# Weighing mutations in a minibinder for Holliday junction resolvase

The target, a Holliday junction resolvase: MTGRMSRDKGARGERELAGLLAERLGISIQRRLGAARDGGHDIDVPGWAVESKRTEVFAEAYWRQAQQQAEVTGCRPVLFWRASRRPWVAYVDLHDVSPAAFPVRGRHRCTMTMDDWCQLAREVAA

The starting minibinder, 65 residues long: QDVPEGQVRLYIYRADVPRLVRAFERTIAGLAAEGSEPAVLKILKRTLATIKHRPENVTELEEPQ

Folding the sequences together gives this model.
């Protein structure tokens, strides 16, 4: 298994995810002008740094990478992870769900379905 | 490893649990009084229910030492 095959699987996962999110959120993703393919994510949801990992085993490093990207961009992190034959799972910082209940950013997180995250994201944008 | 639809997996520190439960209950009560069910309320209700009724969905974090 070469790094090229791993990058290709990830790129296909990003396209799949972008299509699913665009449909659920009713927004145009992948058509944002000026989005950099290198060094940036191509899934543009205002206020969120959307990271995706399409692998067979979840790794804590994925969440750390999502946190780092969100910090650099001043956005809320969300990590979508998917293994073969399983649905996408969203990982979200609980501080971003409720800073009143979770006052320390980066300390706690939870999973949720893609649909639950999309509802959260729409409500935060309103 | 996945959780069923409508449930959440929590990644929290054990030492924070009593404070978090109290904070969840206060925040939920405040939001519920507003008469709507925003996503925040739904998610917080699920996190509290997870701690109380589904501890198998809680991953306890440990501070690096």
């Amino acid at each position: 298994m070469t790094g090229r095959m791993s990058r290709d699987k990830g790129a296909r996962g990003e396209r799949e995810l972008a299509g699913l999110l665009a449909e659920r959120l009713g927004i145009s993703i992948q058509r944002r002008l000026g989005a950099a393919r290198d060094g940036g994510h191509d899934i543009d949801v205002p206020g969120w740094a959307v990271e995706s990992k399409r692998t067979e085993v979840f790794a804590e490093a994925y969440w750390r990478q999502a946190q780092q990207q969100a910090e650099v961009t001043g956005c809320r992190p969300v990590l979508f992870w998917r293994a073969s034959r399983r649905p996408w799972v969203a990982y979200v910082d609980l501080h971003d769900v409720s800073p009143a209940a979770f006052p320390v950013r980066g300390r706690h997180r939870c999973t949720m379905t893609m649909d639950d995250w999309c509802q959260l994201a729409r409500e935060v944008a309103a | 490893q996945d959780v069923p639809e409508g449930q959440v997996r929590l990644y929290i520190y054990r030492a924070d649990v009593p404070r978090l439960v109290r904070a969840f209950e206060r925040t939920i009560a405040g939001l519920a009084a507003e008469g709507s069910e925003p996503a925040v309320l739904k998610i917080l209700k699920r996190t509290l229910a997870t701690i109380k009724h589904r501890p198998e969905n809680v991953t306890e974090l440990e501070e690096p030492q």

The site has three main parts. The binder's first strand pairs with a target strand running from Arg109 to Met112. Its first helix lies against a target loop carrying Ala101, Phe102, Arg107 and His108. Its second helix covers a hydrophobic patch around target Val97 and Leu120, bordered by the target's acidic Asp116 and Glu123.

All structures and binding effects here are computed estimates, untested by experiment. Each step mutates the current lead and is compared with it. Residues belong to the binder unless marked as the target's.

## Step 1: Ala39 to Glu

Glutamate in place of Ala39 makes a far poorer predicted binder. The alanine, in the second helix, nestles against target Gln119 and Leu120 while its backbone hydrogen-bonds to target Glu123. The variant cannot be placed reliably, plausibly because glutamate brings both bulk and negative charge into a tight, acidic spot.

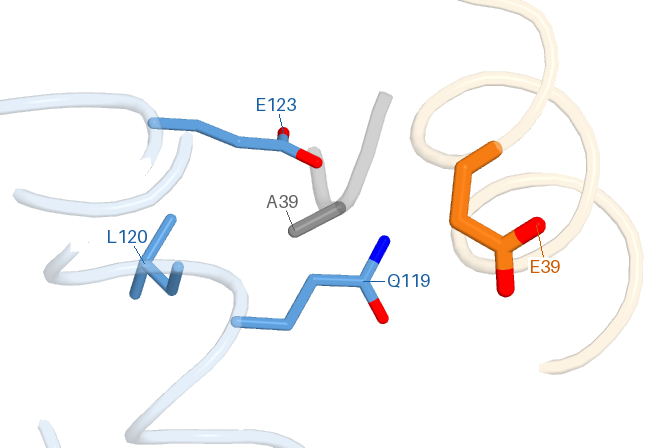
Glutamate in place of Ala39, overlaid on the earlier pose, with the old side chain gray, the new one orange, and target Gln119, Leu120 and Glu123 blue. In every panel, a dashed line is a polar contact in that particular model; the discussion ignores those that don't recur across predictions.

## Step 2: Tyr11 to Thr

Threonine in place of Tyr11 outperforms the start in silico and gives a new lead. This strand position keeps its backbone pairing with target Arg109, trading contact with target Tyr91 for another hydrogen bond to that arginine. Nearby, Val3 settles against the target, while Val8 and Arg9 lose some contact with target Thr111. The added bond and threonine's preference for strands may both help.

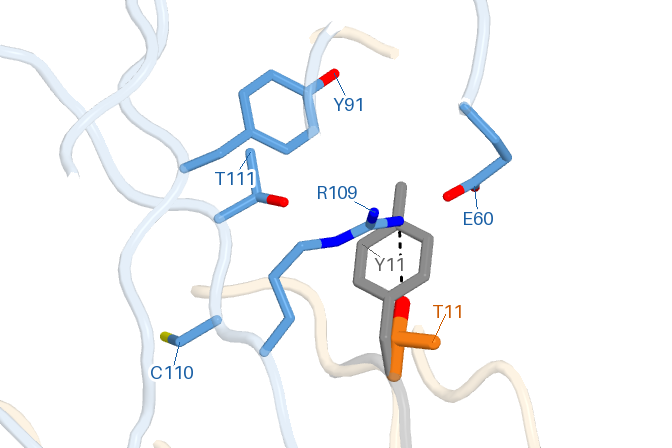
Threonine in place of Tyr11, beside target Tyr91, Arg109 and Thr111.

## Step 3: Asp2 to Asn, Arg19 to Phe

Asparagine in place of Asp2 and phenylalanine in place of Arg19 leave predicted binding about level, so the lead stands. Loop position 2 swaps its salt bridge to target Arg86 for packing against target Trp81 and Arg86, and Val3 loses its contacts. Neither residue at position 19 engages the target consistently.

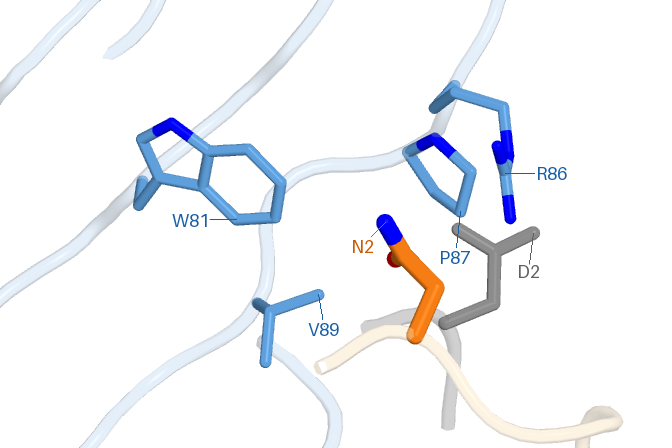
Asparagine in place of Asp2, near target Trp81 and Arg86.

## Step 4: Arg9 to His, Lys42 to Arg

With histidine in place of Arg9 and arginine in place of Lys42, the modelled interaction gets weaker. His9 preserves the strand pairing with target Thr111, and Arg42 adds a salt bridge to target Asp116. Val3 disengages, but that also happens harmlessly in step 3, so the contacts offer no clear cause.

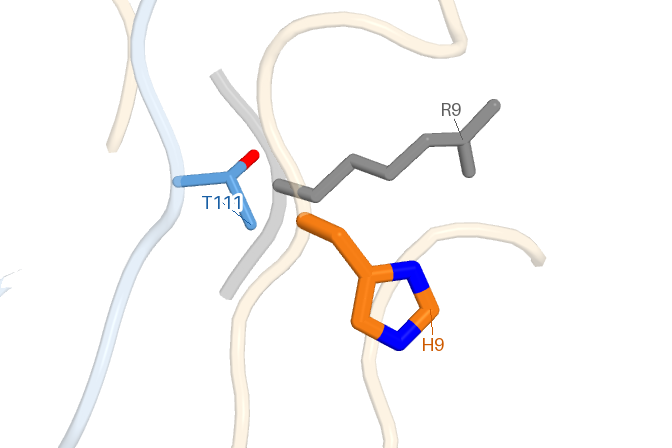
Histidine in place of Arg9, opposite target Thr111.

## Step 5: Gln7 to Arg, Arg46 to Asn

Arginine in place of Gln7, with asparagine in place of Arg46, is predicted to be damaging. Loop position 7 only grazes the target either way. In the second helix, the short, neutral Asn46 gives up a salt bridge to target Asp116, and Val3 again loses its hold. Neither mutation can be blamed alone.

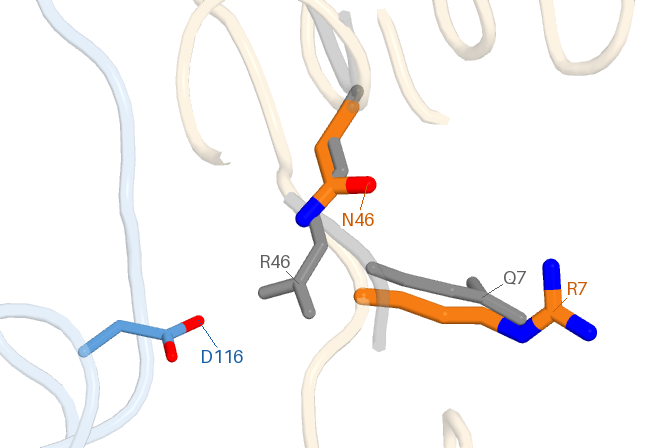
Arginine in place of Gln7 and asparagine in place of Arg46, with target Asp116.

## Step 6: Leu20 to Tyr, Glu63 to Pro

Tyrosine in place of Leu20 plus proline in place of Glu63 underperforms in silico. Tyr20, in the first helix, retains contact with target Phe102, reaches target Pro103 and hydrogen-bonds to target His108. Pro63 forfeits a salt bridge to target Arg107. Despite its added contacts, tyrosine may fit less comfortably, or proline may constrain its loop.

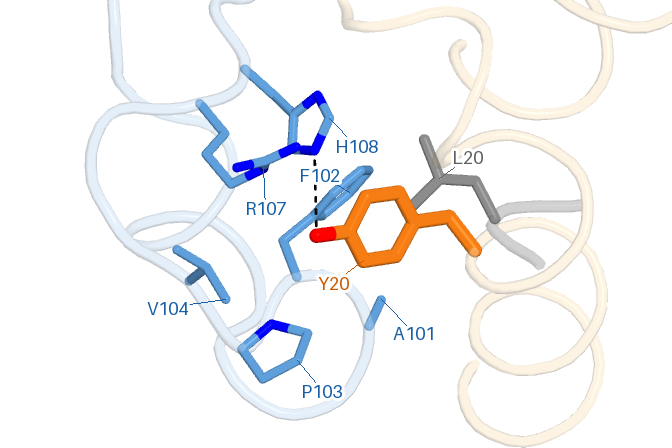
Tyrosine in place of Leu20, among target Phe102, Pro103 and His108.

## Step 7: Asp2 to Trp, Val8 to Glu

For tryptophan in place of Asp2 and glutamate in place of Val8, the predicted effect is strongly negative. Trp2 loses the salt bridge to target Arg86 and finds no lasting partner. Position 8 exchanges nonpolar contact with target Cys110 for a negative charge near target Asp116, so repulsion probably contributes.

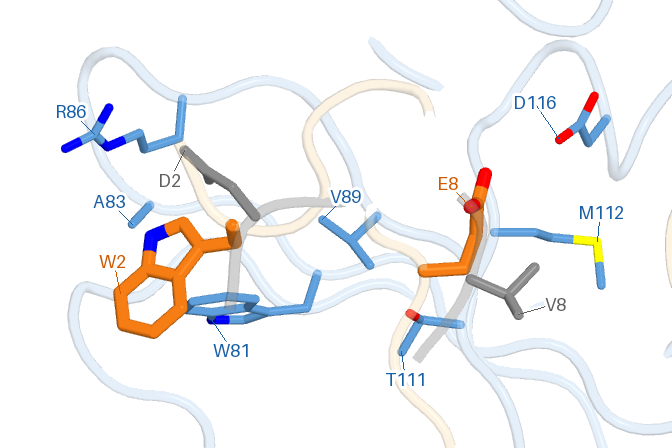
Tryptophan in place of Asp2 and glutamate in place of Val8, with target Trp81, Arg86 and Asp116.

## Step 8: Glu37 to Gly, Thr50 to Ser

Glycine in place of Glu37 and serine in place of Thr50 make a better predicted binder, and both are kept. Neither position has much direct contact, but Pro38 and Ala39 now rest against target Glu123, and the Val40 backbone hydrogen-bonds to it. Removing an acid from the preceding loop may let the second helix approach, though serine's share is unknown.

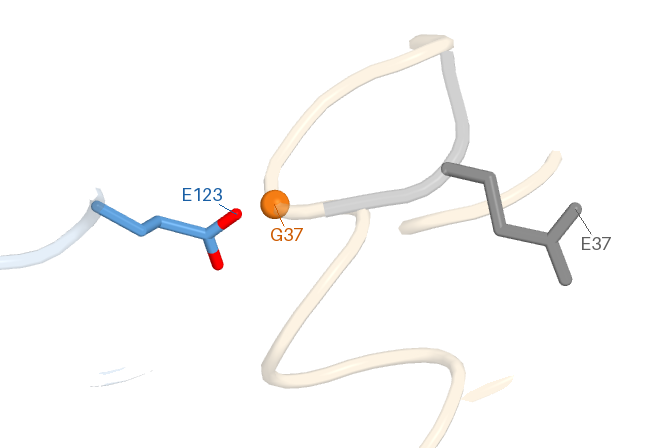
Glycine in place of Glu37 near target Glu123, with the old binder overlaid on the new pose.

## Step 9: Arg9 to Gln, Tyr13 to Trp

Glutamine in place of Arg9 and tryptophan in place of Tyr13 weaken the modelled interaction. Both strand positions keep their contacts and add hydrogen bonds, Gln9 to target Thr111 and Trp13 to the backbone of target Arg107. That leaves the decline unexplained, although this is the second unfavorable pair to replace Arg9.

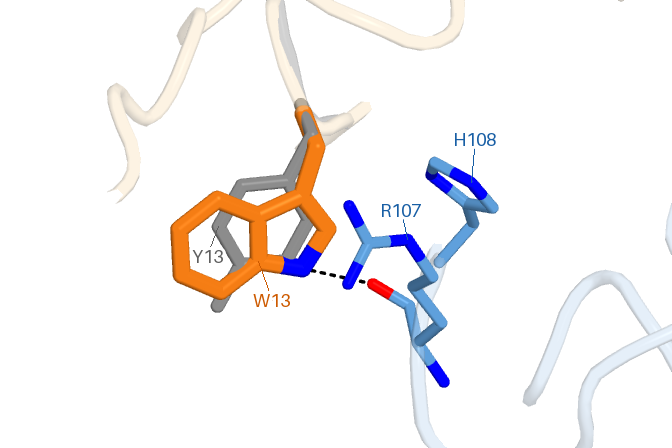
Tryptophan in place of Tyr13, beside target Arg107 and His108.

## Step 10: Val40 to Leu, Glu63 to Asp

Leucine in place of Val40 and aspartate in place of Glu63 are predicted to be tolerated, without displacing the lead. Both conserve the original chemistry: Leu40 still meets target Val97, and Asp63 still pairs with target Arg107. Ile43 and Leu44 shed some packing at no evident cost.

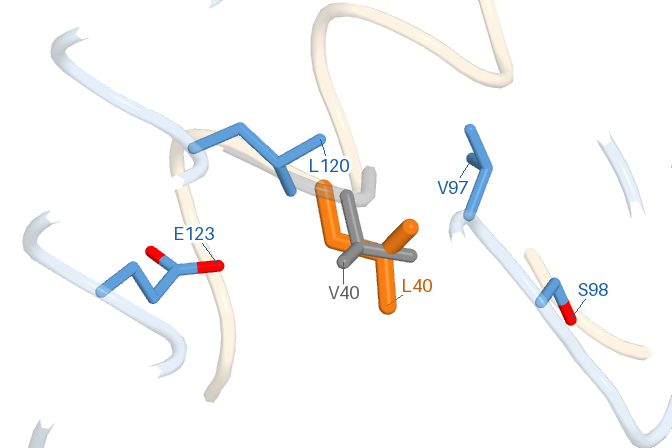
Leucine in place of Val40, with target Val97, Leu120 and Glu123.

## Step 11: Thr27 to Val, Val40 to Thr

Valine in place of Thr27 with threonine in place of Val40 roughly matches the current lead in silico and is set aside. Val27 sits more firmly against target Ala100 and Ala101. Thr40, similar in shape to valine, keeps contact with target Val97 and adds a hydrogen bond to target Glu123, while Pro38 slips off that glutamate.

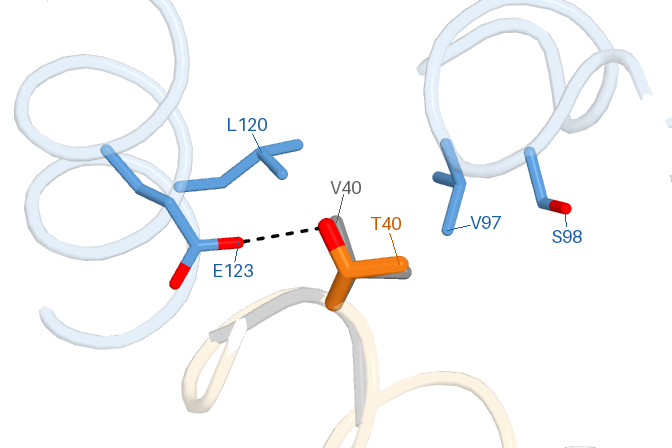
Threonine in place of Val40, near target Val97 and Glu123.

## Step 12: Val3 to Leu

Leucine in place of Val3 has an essentially neutral predicted effect, so valine stays. The longer side chain still lies against target Thr111, Met112 and Thr113 but leaves target Val89. Either aliphatic residue seems to serve this loop position.

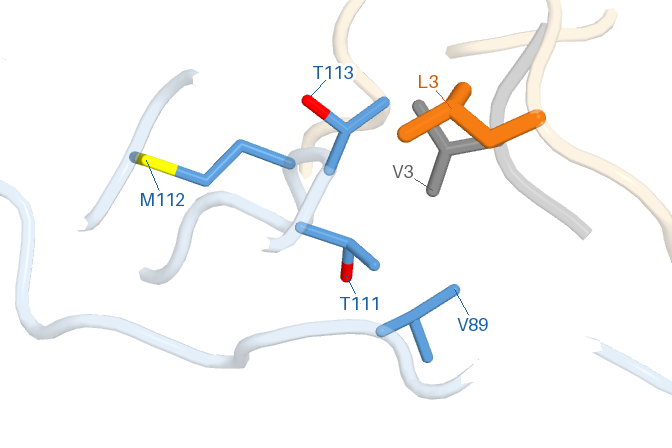
Leucine in place of Val3, with target Val89, Thr111, Met112 and Thr113.

## Step 13: Arg46 to Ala, Glu63 to Ala

Alanine in place of both Arg46 and Glu63 hardly changes predicted binding, and the lead holds. The salt bridges to target Asp116 and Arg107 both vanish, suggesting that they contribute little, as is common for exposed ion pairs. Their loss alone is therefore unlikely to explain steps 5 and 6.

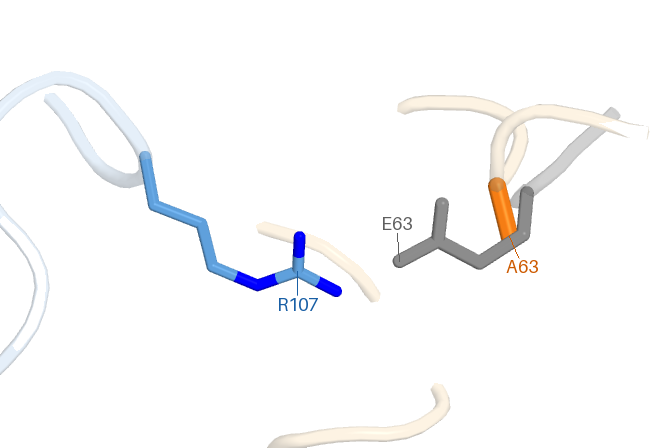
Alanine in place of Glu63, with target Arg107.

## Step 14: Asp16 to Tyr

Tyrosine in place of Asp16 yields a poorer predicted binder. From the first helix, aspartate forms a salt bridge with target Arg107 and a hydrogen bond with target His108. Tyrosine touches both but hydrogen-bonds only to the arginine, and Leu20 loses contact with the histidine. A compact acid appears to suit this pair better than a neutral ring.

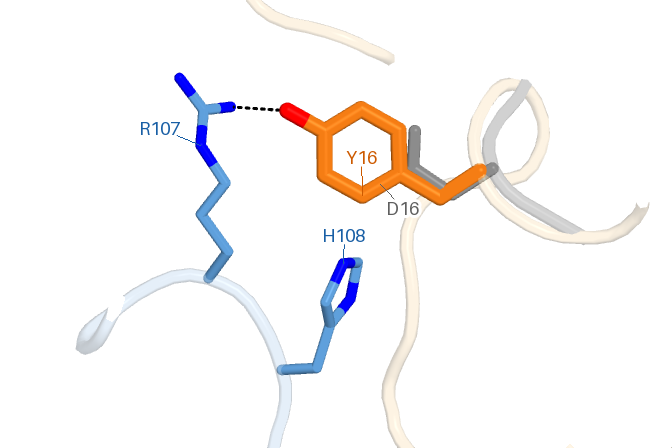
Tyrosine in place of Asp16, beside target Arg107 and His108.

## Step 15: Tyr13 to Phe

With phenylalanine in place of Tyr13, the modelled interaction stays about as strong, and the lead is unchanged. The ring still leans on target Arg107 and His108, and the backbone hydrogen bond survives. The tyrosine hydroxyl looks dispensable.

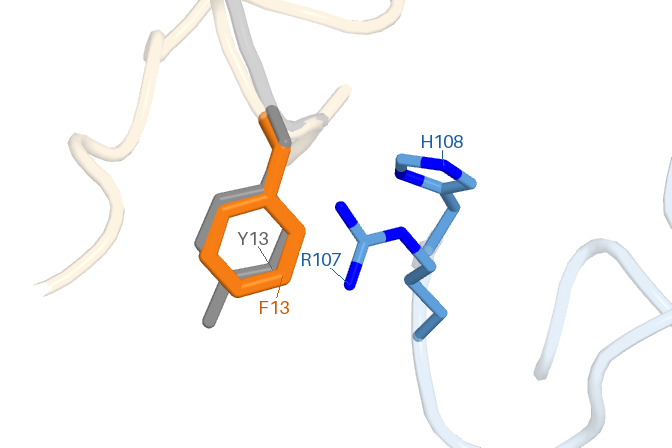
Phenylalanine in place of Tyr13, against target Arg107 and His108.

## Step 16: Phe24 to Leu, Gly30 to Arg

Leucine in place of Phe24 and arginine in place of Gly30 are together predicted to be advantageous, and both join the lead. Leu24 keeps contact with target Phe102 but releases target Ala101, while Arg30 just brushes target Ala100. Elsewhere, Leu44 reaches target Val97, and Arg19 comes near the similarly charged target Arg107. Leucine may fit more easily, or replacing glycine may steady the first helix.

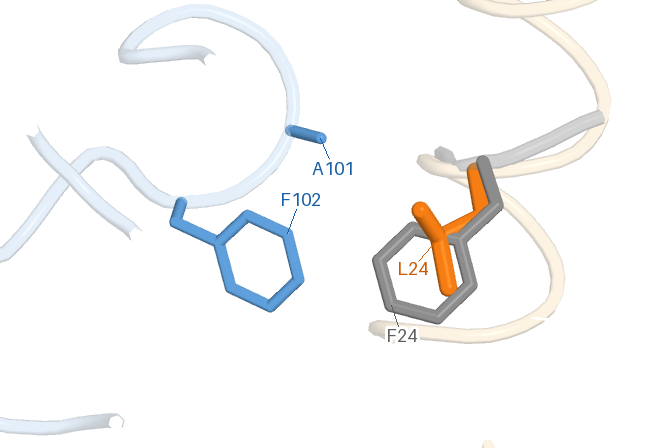
Leucine in place of Phe24, with target Ala101 and Phe102.

## Step 17: Ala15 to Ser, Arg46 to Tyr

Serine in place of Ala15 and tyrosine in place of Arg46 make little predicted difference and are not adopted. Ser15 skims target Arg107, and Tyr46 replaces the salt bridge to target Asp116 with a glancing contact. Again, that bridge appears optional.

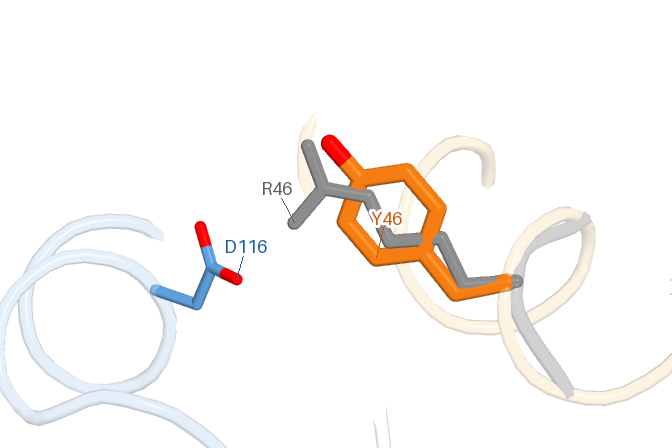
Tyrosine in place of Arg46, near target Asp116.

## Step 18: Tyr13 to Pro

Proline in place of Tyr13 performs on a par with the current lead in silico, so tyrosine remains. Proline keeps contact with target Arg107 but loses its packing and hydrogen bond with target His108, consistent with its lack of a backbone NH. Even the aromatic ring seems unnecessary here.

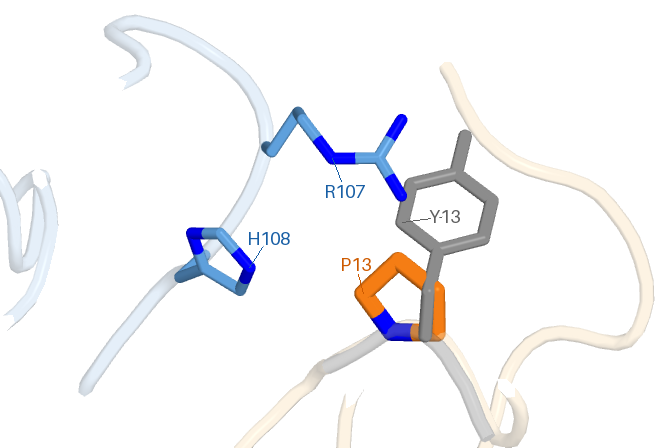
Proline in place of Tyr13, with target Arg107 and His108.

## Step 19: Pro38 to Asp, Lys42 to Ile

Aspartate in place of Pro38 and isoleucine in place of Lys42 are predicted to be tolerated, with no gain to carry forward. Position 38 trades packing against target Glu123 for a backbone hydrogen bond to it. Ile42 drops the lysine's links to target Asp116 and Gln119, which may be minor or offset by the other mutation.

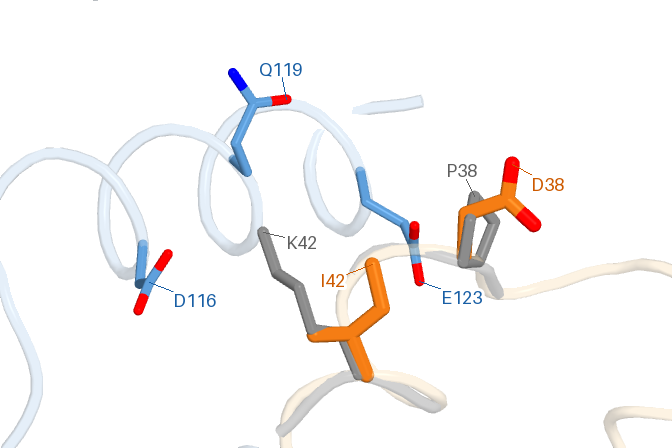
Aspartate in place of Pro38 and isoleucine in place of Lys42, with target Asp116, Gln119 and Glu123.

## The resulting design

The best design of the series is the lead from step 16: QDVPEGQVRLTIYRADVPRLVRALERTIARLAAEGSGPAVLKILKRTLASIKHRPENVTELEEPQ

It carries Thr11, Leu24, Arg30, Gly37 and Ser50, and is a far better predicted binder than the start.

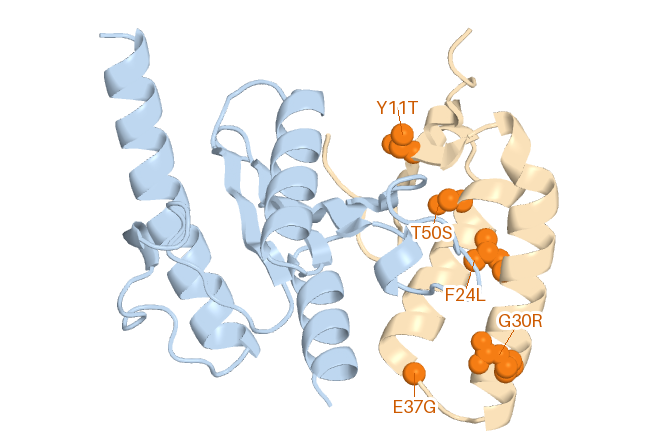
The final complex, with the target pale blue, the binder pale orange and side chains that differ from the start as orange spheres.

## What this target wants from a binder

The predictions favor a strand that pairs with target Thr111 and Arg109 through positions 9 and 11, with threonine preferred over tyrosine at 11. Keeping Arg9 is prudent, though its replacements come only in pairs.

Against the target loop, they favor a short acid at 16 to engage target Arg107 and His108, and the best design sets leucines at 20 and 24 against target Phe102. In the second helix, it keeps a small Ala39, covers the hydrophobic patch with Val40, Ile43 and Leu44, and offers backbone hydrogen bonds to target Glu123. Position 13 accepts tyrosine, phenylalanine or proline, and the salt bridges from 2, 42, 46 and 63 appear replaceable.

The predictions argue against a bulky neutral ring at 16 and, above all, against glutamate at 39 and probably at 8, where nonpolar side chains sit close to the target's own acids.